# Side-chain swaps in a minibinder against a Streptomyces DUF4913 protein

The target was a DUF4913 domain-containing protein from Streptomyces.

Target sequence: MPTMSAEHPEDPEVQEEPAPPTQPEADGTDEDDQEAESKPQFILYLDGAEYVQQLRRLTLWVHHVLLPVYGSEVTSSTPWCTRWWEHAEAVVRLHGLWLAWGDLTGPGSDALGPATWHRDHLTSVMNTLRGTDGPFAGCKPGIHRKSDPFPIGEADPFAP

Starting binder sequence: MSAEERLLRDIRLILDDPPTIAEAFAAMRRLGMSFDEFADIADETFDAGGTPEEFVERVKRARQ

In silico complex, binder last:
Amino acid sequence: MPTMSAEHPEDPEVQEEPAPPTQPEADGTDEDDQEAESKPQFILYLDGAEYVQQLRRLTLWVHHVLLPVYGSEVTSSTPWCTRWWEHAEAVVRLHGLWLAWGDLTGPGSDALGPATWHRDHLTSVMNTLRGTDGPFAGCKPGIHRKSDPFPIGEADPFAP
Amino acid sequence: MSAEERLLRDIRLILDDPPTIAEAFAAMRRLGMSFDEFADIADETFDAGGTPEEFVERVKRARQ
Repeated sequence: MPTMSAEHPEDPEVQEEPAPPTQPEADGTDEDDQEAESKPQFILYLDGAEYVQQLRRLTLWVHHVLLPVYGSEVTSSTPWCTRWWEHAEAVVRLHGLWLAWGDLTGPGSDALGPATWHRDHLTSVMNTLRGTDGPFAGCKPGIHRKSDPFPIGEADPFAP
Repeated sequence: MSAEERLLRDIRLILDDPPTIAEAFAAMRRLGMSFDEFADIADETFDAGGTPEEFVERVKRARQ
């Protein structure tokens, strides 16, 4: 599941080697800054190019792994927005579900991992997203409705 | 290209050609490729402006 970070050319020696040379032109920065995580950061922390990369990967997974198996009929009581990526809550919840999927069902996981993923993560996320009070509730089959922004910082968000 | 324009382009590529993307997934499963490796190939392909057909071919070549 995790994306490999782009590798930077940091050698323990001075940077180049040609012929190898040698090295430091890559300077004396902290070599431990090359943390290559085996998992991507949670998408809520990302913006710009990293966000786009993770959303693209998530879109592949949602449409070709998740929905073909777990996508049930779309009704007014179980909505699903065809433009789900336009709903920030859906993006962050589905990304979390995808990360859990990698941990619990990927190579080397415990035999109980798949059952745990279904019970603890899949059911919770899909019930939330597909609930009548969830983020997709204002969307109809094939018709995305953009929600108004939450009124952060308005003087009286409850005024008539 | 802004992040939003890149997002729309990438989503369009994935969604406008579902049969070709489904073939890439079928190749992934047939070859025993992990989703992480599959997703890495997708990143390399689409970051370079490649097409779904190029993506399928890169997936197939990864095990040659």

Every structure and outcome described here was computed, and none rests on a binding measurement.

## Round 1: M28R

Binder Met28, in helix 2, had no lasting contact with the target. The calculation favored its swap to arginine, and this variant became the current lead. Arg28 found no steady partner either, but the binder shifted and its Ile21 reached target Leu60. The benefit may therefore have been indirect.

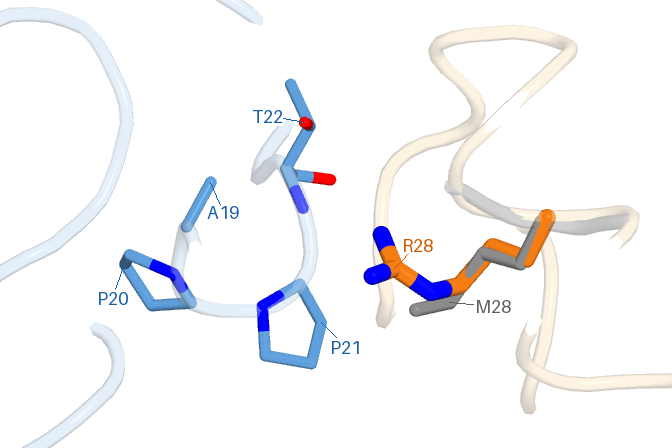
M28R near target Ala19 to Thr22, with the old binder overlaid on the new pose, the old side chain gray, the new one orange and target residues blue. Throughout, dashed lines are the polar contacts of just the one model drawn; some don't hold up in repeat predictions, and the text doesn't count them.

## Round 2: L15D and F35L

Leu15 in binder helix 1 rested against target His63 and Trp85, while Phe35 in helix 3 grazed target Trp101. The pair was strongly disfavored. In a shifted pose, Asp15 hydrogen-bonded to His63 but left Trp85, and Leu35 met target Trp98, Trp101 and Gly102. Placing a charge on a largely nonpolar patch may have cost more than the new contacts repaid.

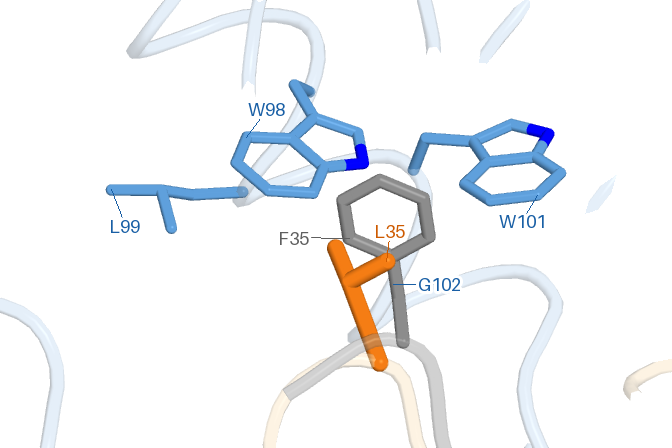
F35L beside target Trp98, Leu99, Trp101 and Gly102, with the old binder overlaid on the new pose.

## Round 3: S34T and A39L

Binder Ser34 lay in a loop without a regular target partner, and Ala39 in helix 3 touched target Arg57. The swaps were favored and both were kept. Thr34 stayed unengaged, Leu39 added target Trp98, and binder Ile11 gained target Leu55. Longer nonpolar reach at position 39 was a plausible cause, though it was not tested alone.

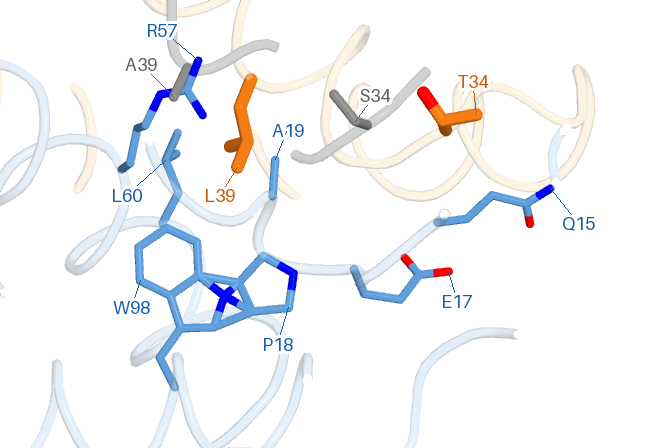
A39L and S34T, with target residues including Arg57, Leu60 and Trp98.

## Round 4: L39I and D43V

In helix 3, binder Leu39 contacted target Arg57 and Trp98, while Asp43 hydrogen-bonded to target Gln53 and formed salt bridges with Arg56 and Arg57. The calculation heavily disfavored the variant. No reliable pose emerged. Valine cannot balance the arginines' charge, and isoleucine, branched close to the backbone, may also have fitted poorly.

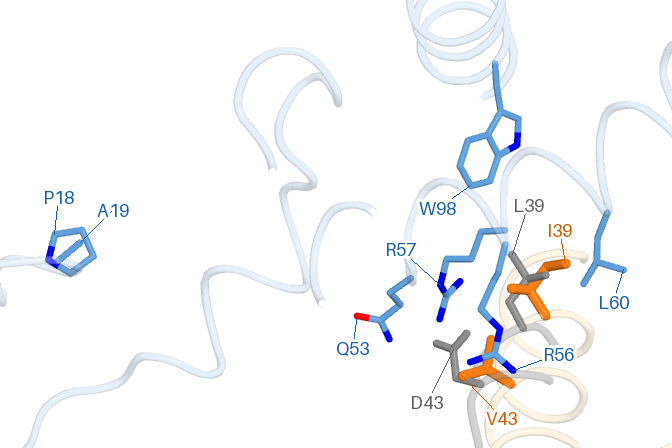
L39I and D43V, with target Gln53, Arg56, Arg57, Leu60 and Trp98.

## Round 5: L7Y

Leu7 in binder helix 1 lay against target Tyr51, Val52 and Leu55. Tyrosine was neither favored nor disfavored, so leucine stayed. Tyr7 exchanged Tyr51 for target Trp85 and hydrogen-bonded to target Thr59, while binder Ile11 lost Leu55. Gains and losses apparently balanced.

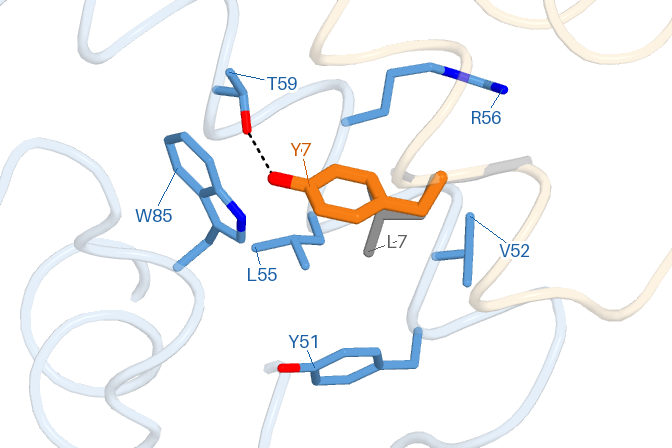
L7Y among target Tyr51, Val52, Leu55, Thr59 and Trp85.

## Round 6: T20V

Binder Thr20, in helix 2, made no persistent target contact. The calculation was essentially indifferent to valine, and the current lead stood. Although the pose moved, Val20 also stayed clear of the target, which probably explained the lack of effect.

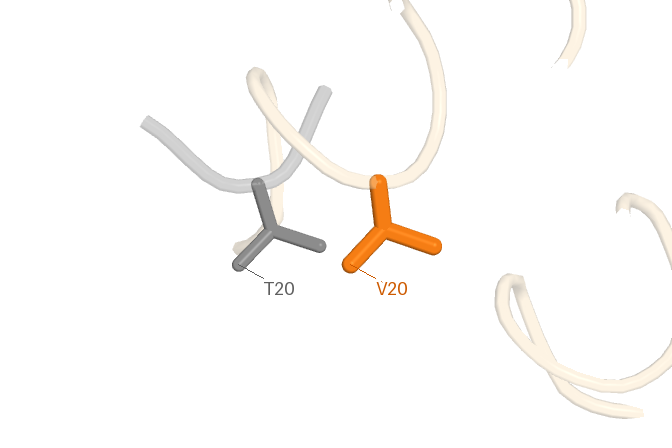
T20V, with no target residue near enough to be drawn.

## Round 7: L8E and L39M

Leu8 in binder helix 1 only brushed target Trp85, and binder Leu39 touched target Arg57 and Trp98. Favored by the calculation, this pair entered the current lead. Glu8 had no stable partner, whereas Met39 kept leucine's contacts and added target Leu60. Its flexible, unbranched chain may have fitted the site better, although Glu8 could have contributed.

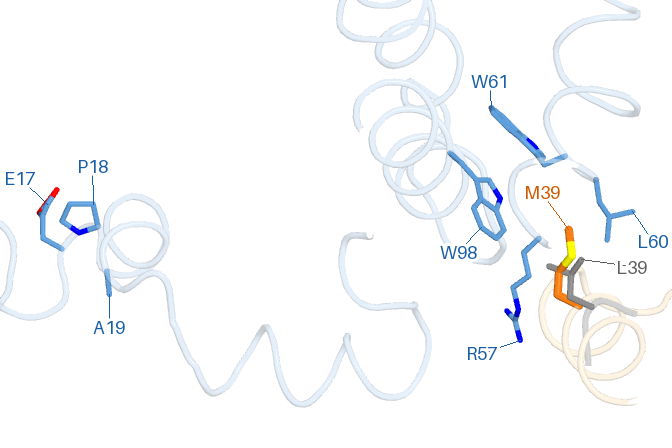
L39M beside target Arg57, Leu60, Trp61 and Trp98.

## Round 8: D36H and F46Q

Both swaps fell in binder helix 3, where Asp36 had no consistent target contact and Phe46 leaned on target Arg56. The result was strongly disfavored, and the binder could not be placed with confidence. Losing an aromatic face against arginine could have been responsible, as could losing the charge at position 36.

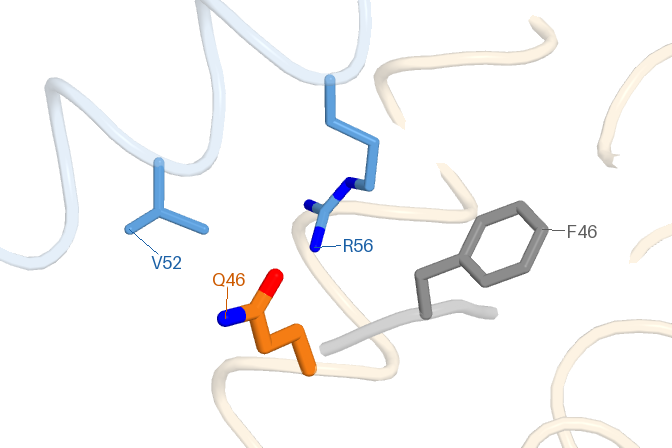
F46Q near target Val52 and Arg56, with the variant overlaid on the earlier pose.

## Round 9: D36N and M39L

Binder Asp36 lacked a steady partner, while Met39 touched target Arg57, Leu60 and Trp98. The calculation disfavored these swaps by a wide margin and gave no dependable pose. Because Leu39 had served in an earlier lead, suspicion fell on D36N, but the contacts did not explain so large a loss.

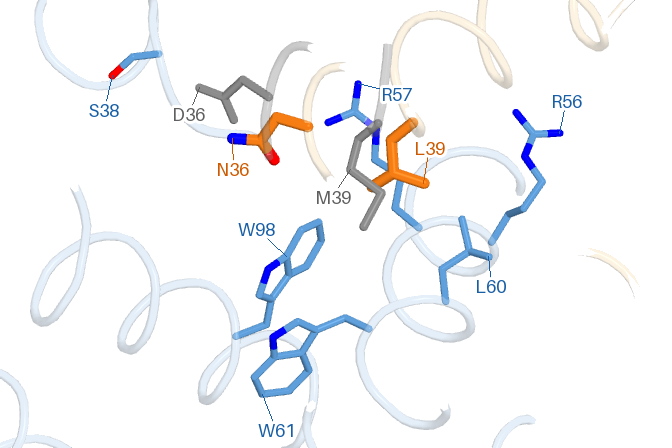
M39L and D36N overlaid on the earlier pose, with target residues including Arg57, Leu60 and Trp98.

## Round 10: F25Y and F46K

Phe25 in binder helix 2 sat against target Leu60, His64 and Val65, and binder Phe46 against target Arg56. This combination was heavily disfavored, with its placement left uncertain. The tyrosine hydroxyl may have suited the mostly nonpolar site poorly, and lysine may have been repelled by Arg56.

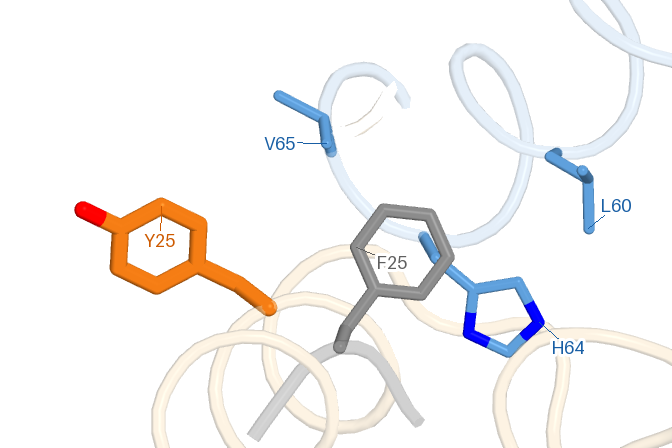
F25Y overlaid on the earlier pose, beside target Leu60, His64 and Val65.

## Round 11: L7R and M39A

Binder Leu7 touched target Val52 and Leu55, and Met39 spanned target Arg57, Leu60 and Trp98. The calculation strongly disfavored the pair. Arg7 kept leucine's contacts and formed a salt bridge with target Glu86, but Ala39 reached only Arg57. Elsewhere, binder Asp10 and Ile14 lost their packing against target Arg56, and Ile11 lost Leu55. The salt bridge and other new contacts apparently could not offset the lost packing.

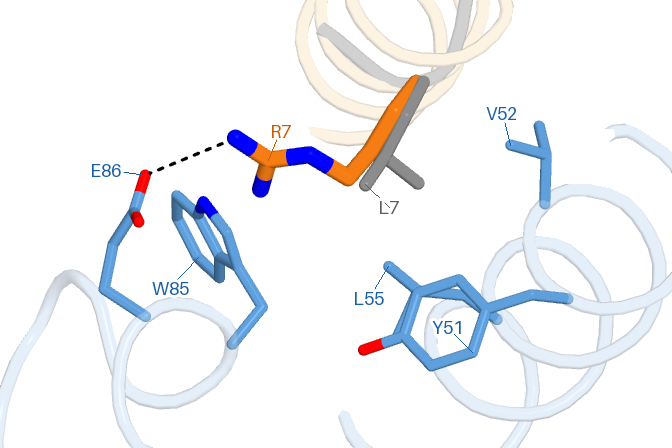
L7R among target Tyr51, Val52, Leu55, Trp85 and Glu86.

## Round 12: L15V and K60R

Binder Leu15 contacted target Thr59, His63 and Trp85, while Lys60 in helix 4 had no lasting partner. The variant came out about level with the current lead and was not kept. Val15 retained His63 and Trp85, binder Ile11 picked up Thr59, and Arg60 remained unengaged. Binder Arg12 also approached the like-charged target Arg83. A smaller nonpolar residue seemed adequate at position 15.

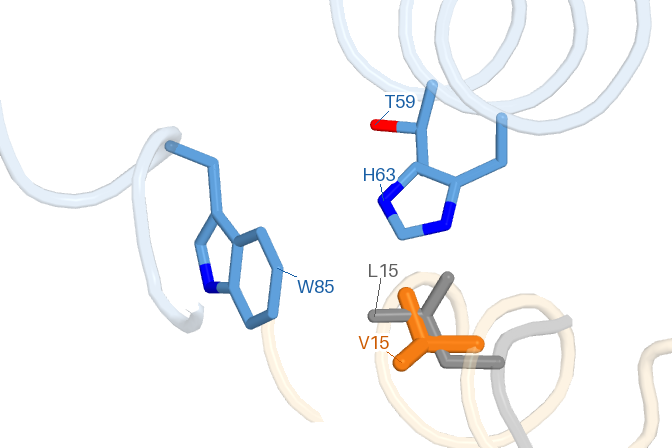
L15V beside target Thr59, His63 and Trp85.

## Round 13: L15Q and I21H

Binder Leu15 lay on target Thr59, His63 and Trp85, and Ile21 in helix 2 on target Leu60 and His64. Together the swaps were sharply disfavored. Gln15 held only Trp85, His21 held only His64, and binder Ile11 lost target Leu55. The more polar side chains probably covered this surface less well.

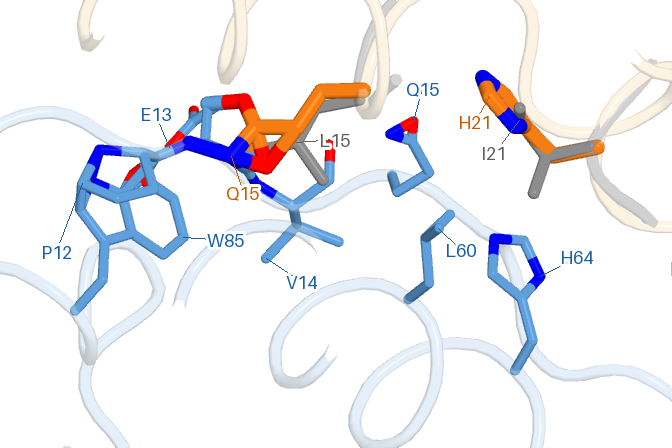
L15Q and I21H with target residues including Leu60, His64 and Trp85, the old binder overlaid on the new pose.

## Round 14: D43N

Binder Asp43 hydrogen-bonded to target Gln53 and paired with the charges of target Arg56 and Arg57. Its swap to the neutral amide was disfavored. Asn43 still touched Gln53 and Arg57 and hydrogen-bonded to Arg56, but the salt bridges were gone. Binder Asp10 and Ile14 lost packing with Arg56, as did Met39 with target Trp98. Since this lone swap barely altered size, charge was probably what mattered.

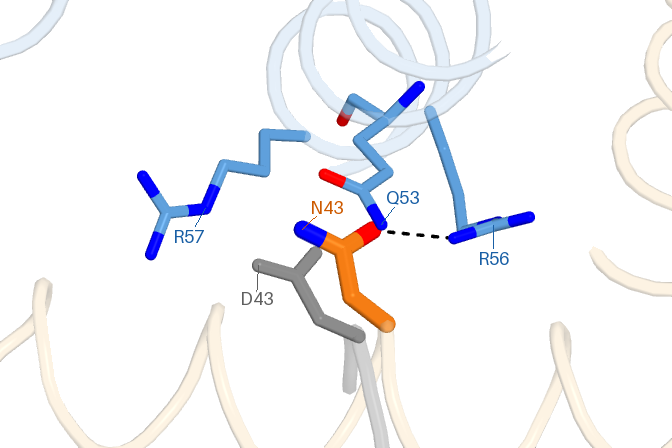
D43N beside target Gln53, Arg56 and Arg57.

## Round 15: A22E and F25Y

In binder helix 2, Ala22 skimmed target His64, and Phe25 rested on target Leu60, His64 and Val65. The calculation heavily disfavored the variant and settled on no trustworthy pose. This second failure involving Tyr25 suggested that the hydroxyl was unwelcome, although the bulk and charge of Glu22 offered another explanation.

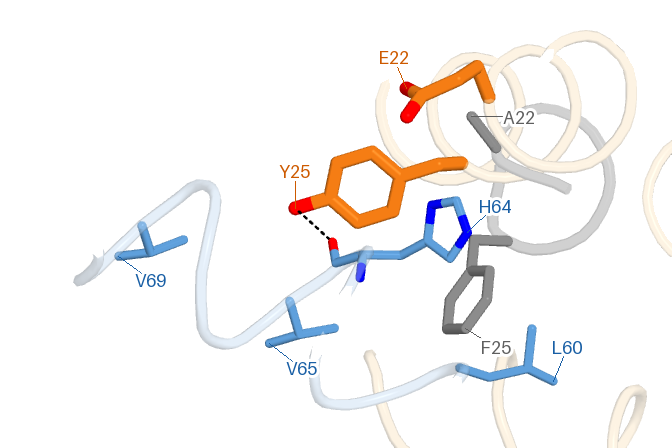
F25Y and A22E near target Leu60, His64, Val65 and Val69.

## Round 16: L7I and D40G

Binder Leu7 met target Val52 and Leu55, and Asp40 in helix 3 formed a salt bridge with target Arg57. These swaps were strongly disfavored. The binder moved, neither new residue held a contact, and binder Ala3 and Ile11 parted from target Gly48 and Leu55, respectively. Glycine removed a charge and may have loosened the helix, while isoleucine's shape may have hindered packing.

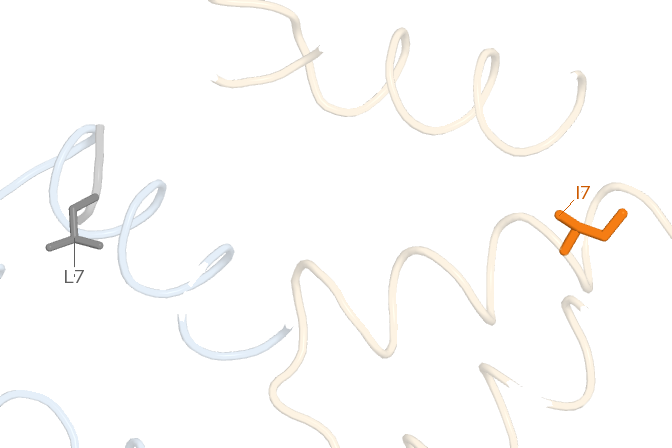
L7I with the old binder overlaid on the new pose and no target residue close enough to draw.

## Round 17: F35Q and A42D

In binder helix 3, Phe35 contacted target Val65 and Trp101, while Ala42 lightly touched target Arg56 and Leu60. The pair was greatly disfavored, and no convincing complex was predicted. Polar groups beside these largely hydrophobic neighbors may have been costly to bury.

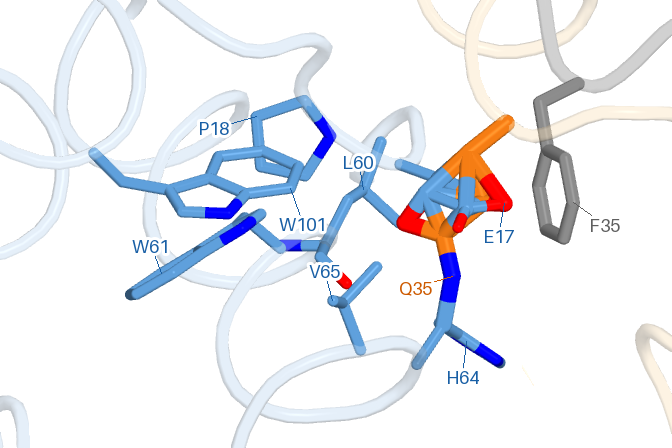
F35Q among target Leu60, Trp61, His64, Val65 and Trp101.

## Round 18: L7V and F25I

Binder Leu7 lay against target Val52 and Leu55, and Phe25 against target Leu60, His64 and Val65. The calculation strongly disfavored the swaps, leaving the pose unresolved. Both replacements were smaller and branched near the backbone, so either may have failed to fill its site.

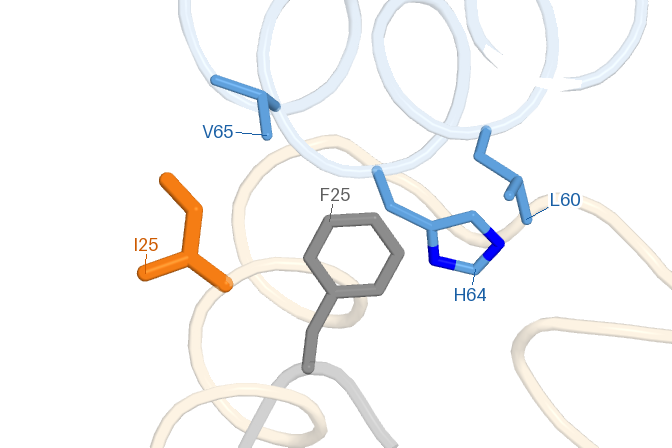
F25I overlaid on the earlier pose, beside target Leu60, His64 and Val65.

## The final design and what the target wants

The best design was the lead from round 7, carrying L8E, M28R, S34T and A39M. The calculation favored it strongly over the start, and its interface was predicted with confidence.

Final binder sequence: MSAEERLERDIRLILDDPPTIAEAFAARRRLGMTFDEFMDIADETFDAGGTPEEFVERVKRARQ

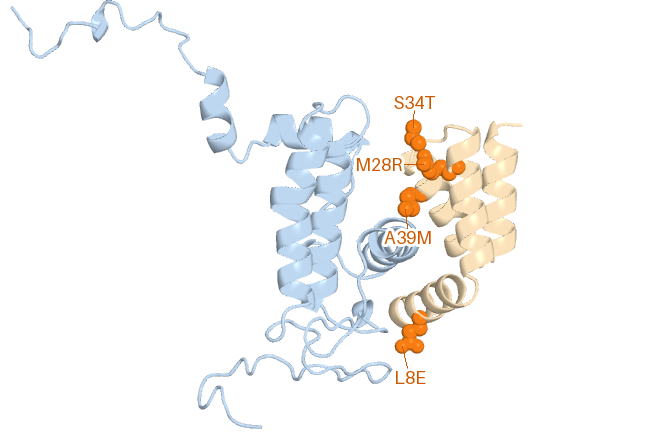
The whole final complex, with the target pale blue, the binder pale orange and side chains that differ from the start as orange spheres.

The predictions favored acidic binder residues facing target Arg56 and Arg57. Asp10, Asp40, Asp43 and Asp47 supplied the salt bridges, with the clearest evidence at position 43, while binder Ile14 and Phe46 lay against Arg56.

Around these charges, the predictions favored nonpolar packing. Binder Leu7, Ile11 and Leu15 covered target Val52, Leu55, His63 and Trp85, with tyrosine tolerated at position 7 and valine at 15. Binder Ile21, Phe25 and Phe35 covered target Leu60, His64, Val65 and Trp101. At position 39, the best design had a long, flexible methionine reaching target Leu60 and Trp98.

The changes to avoid, by these predictions, were neutralizing binder Asp43 and probably Asp36 or Asp40, adding polar groups at positions 15, 21, 25, 35 or 46, and placing short or beta-branched side chains at 7, 25 or 39. Apart from Asp43, these warnings came from paired swaps, so the share of each position remained uncertain.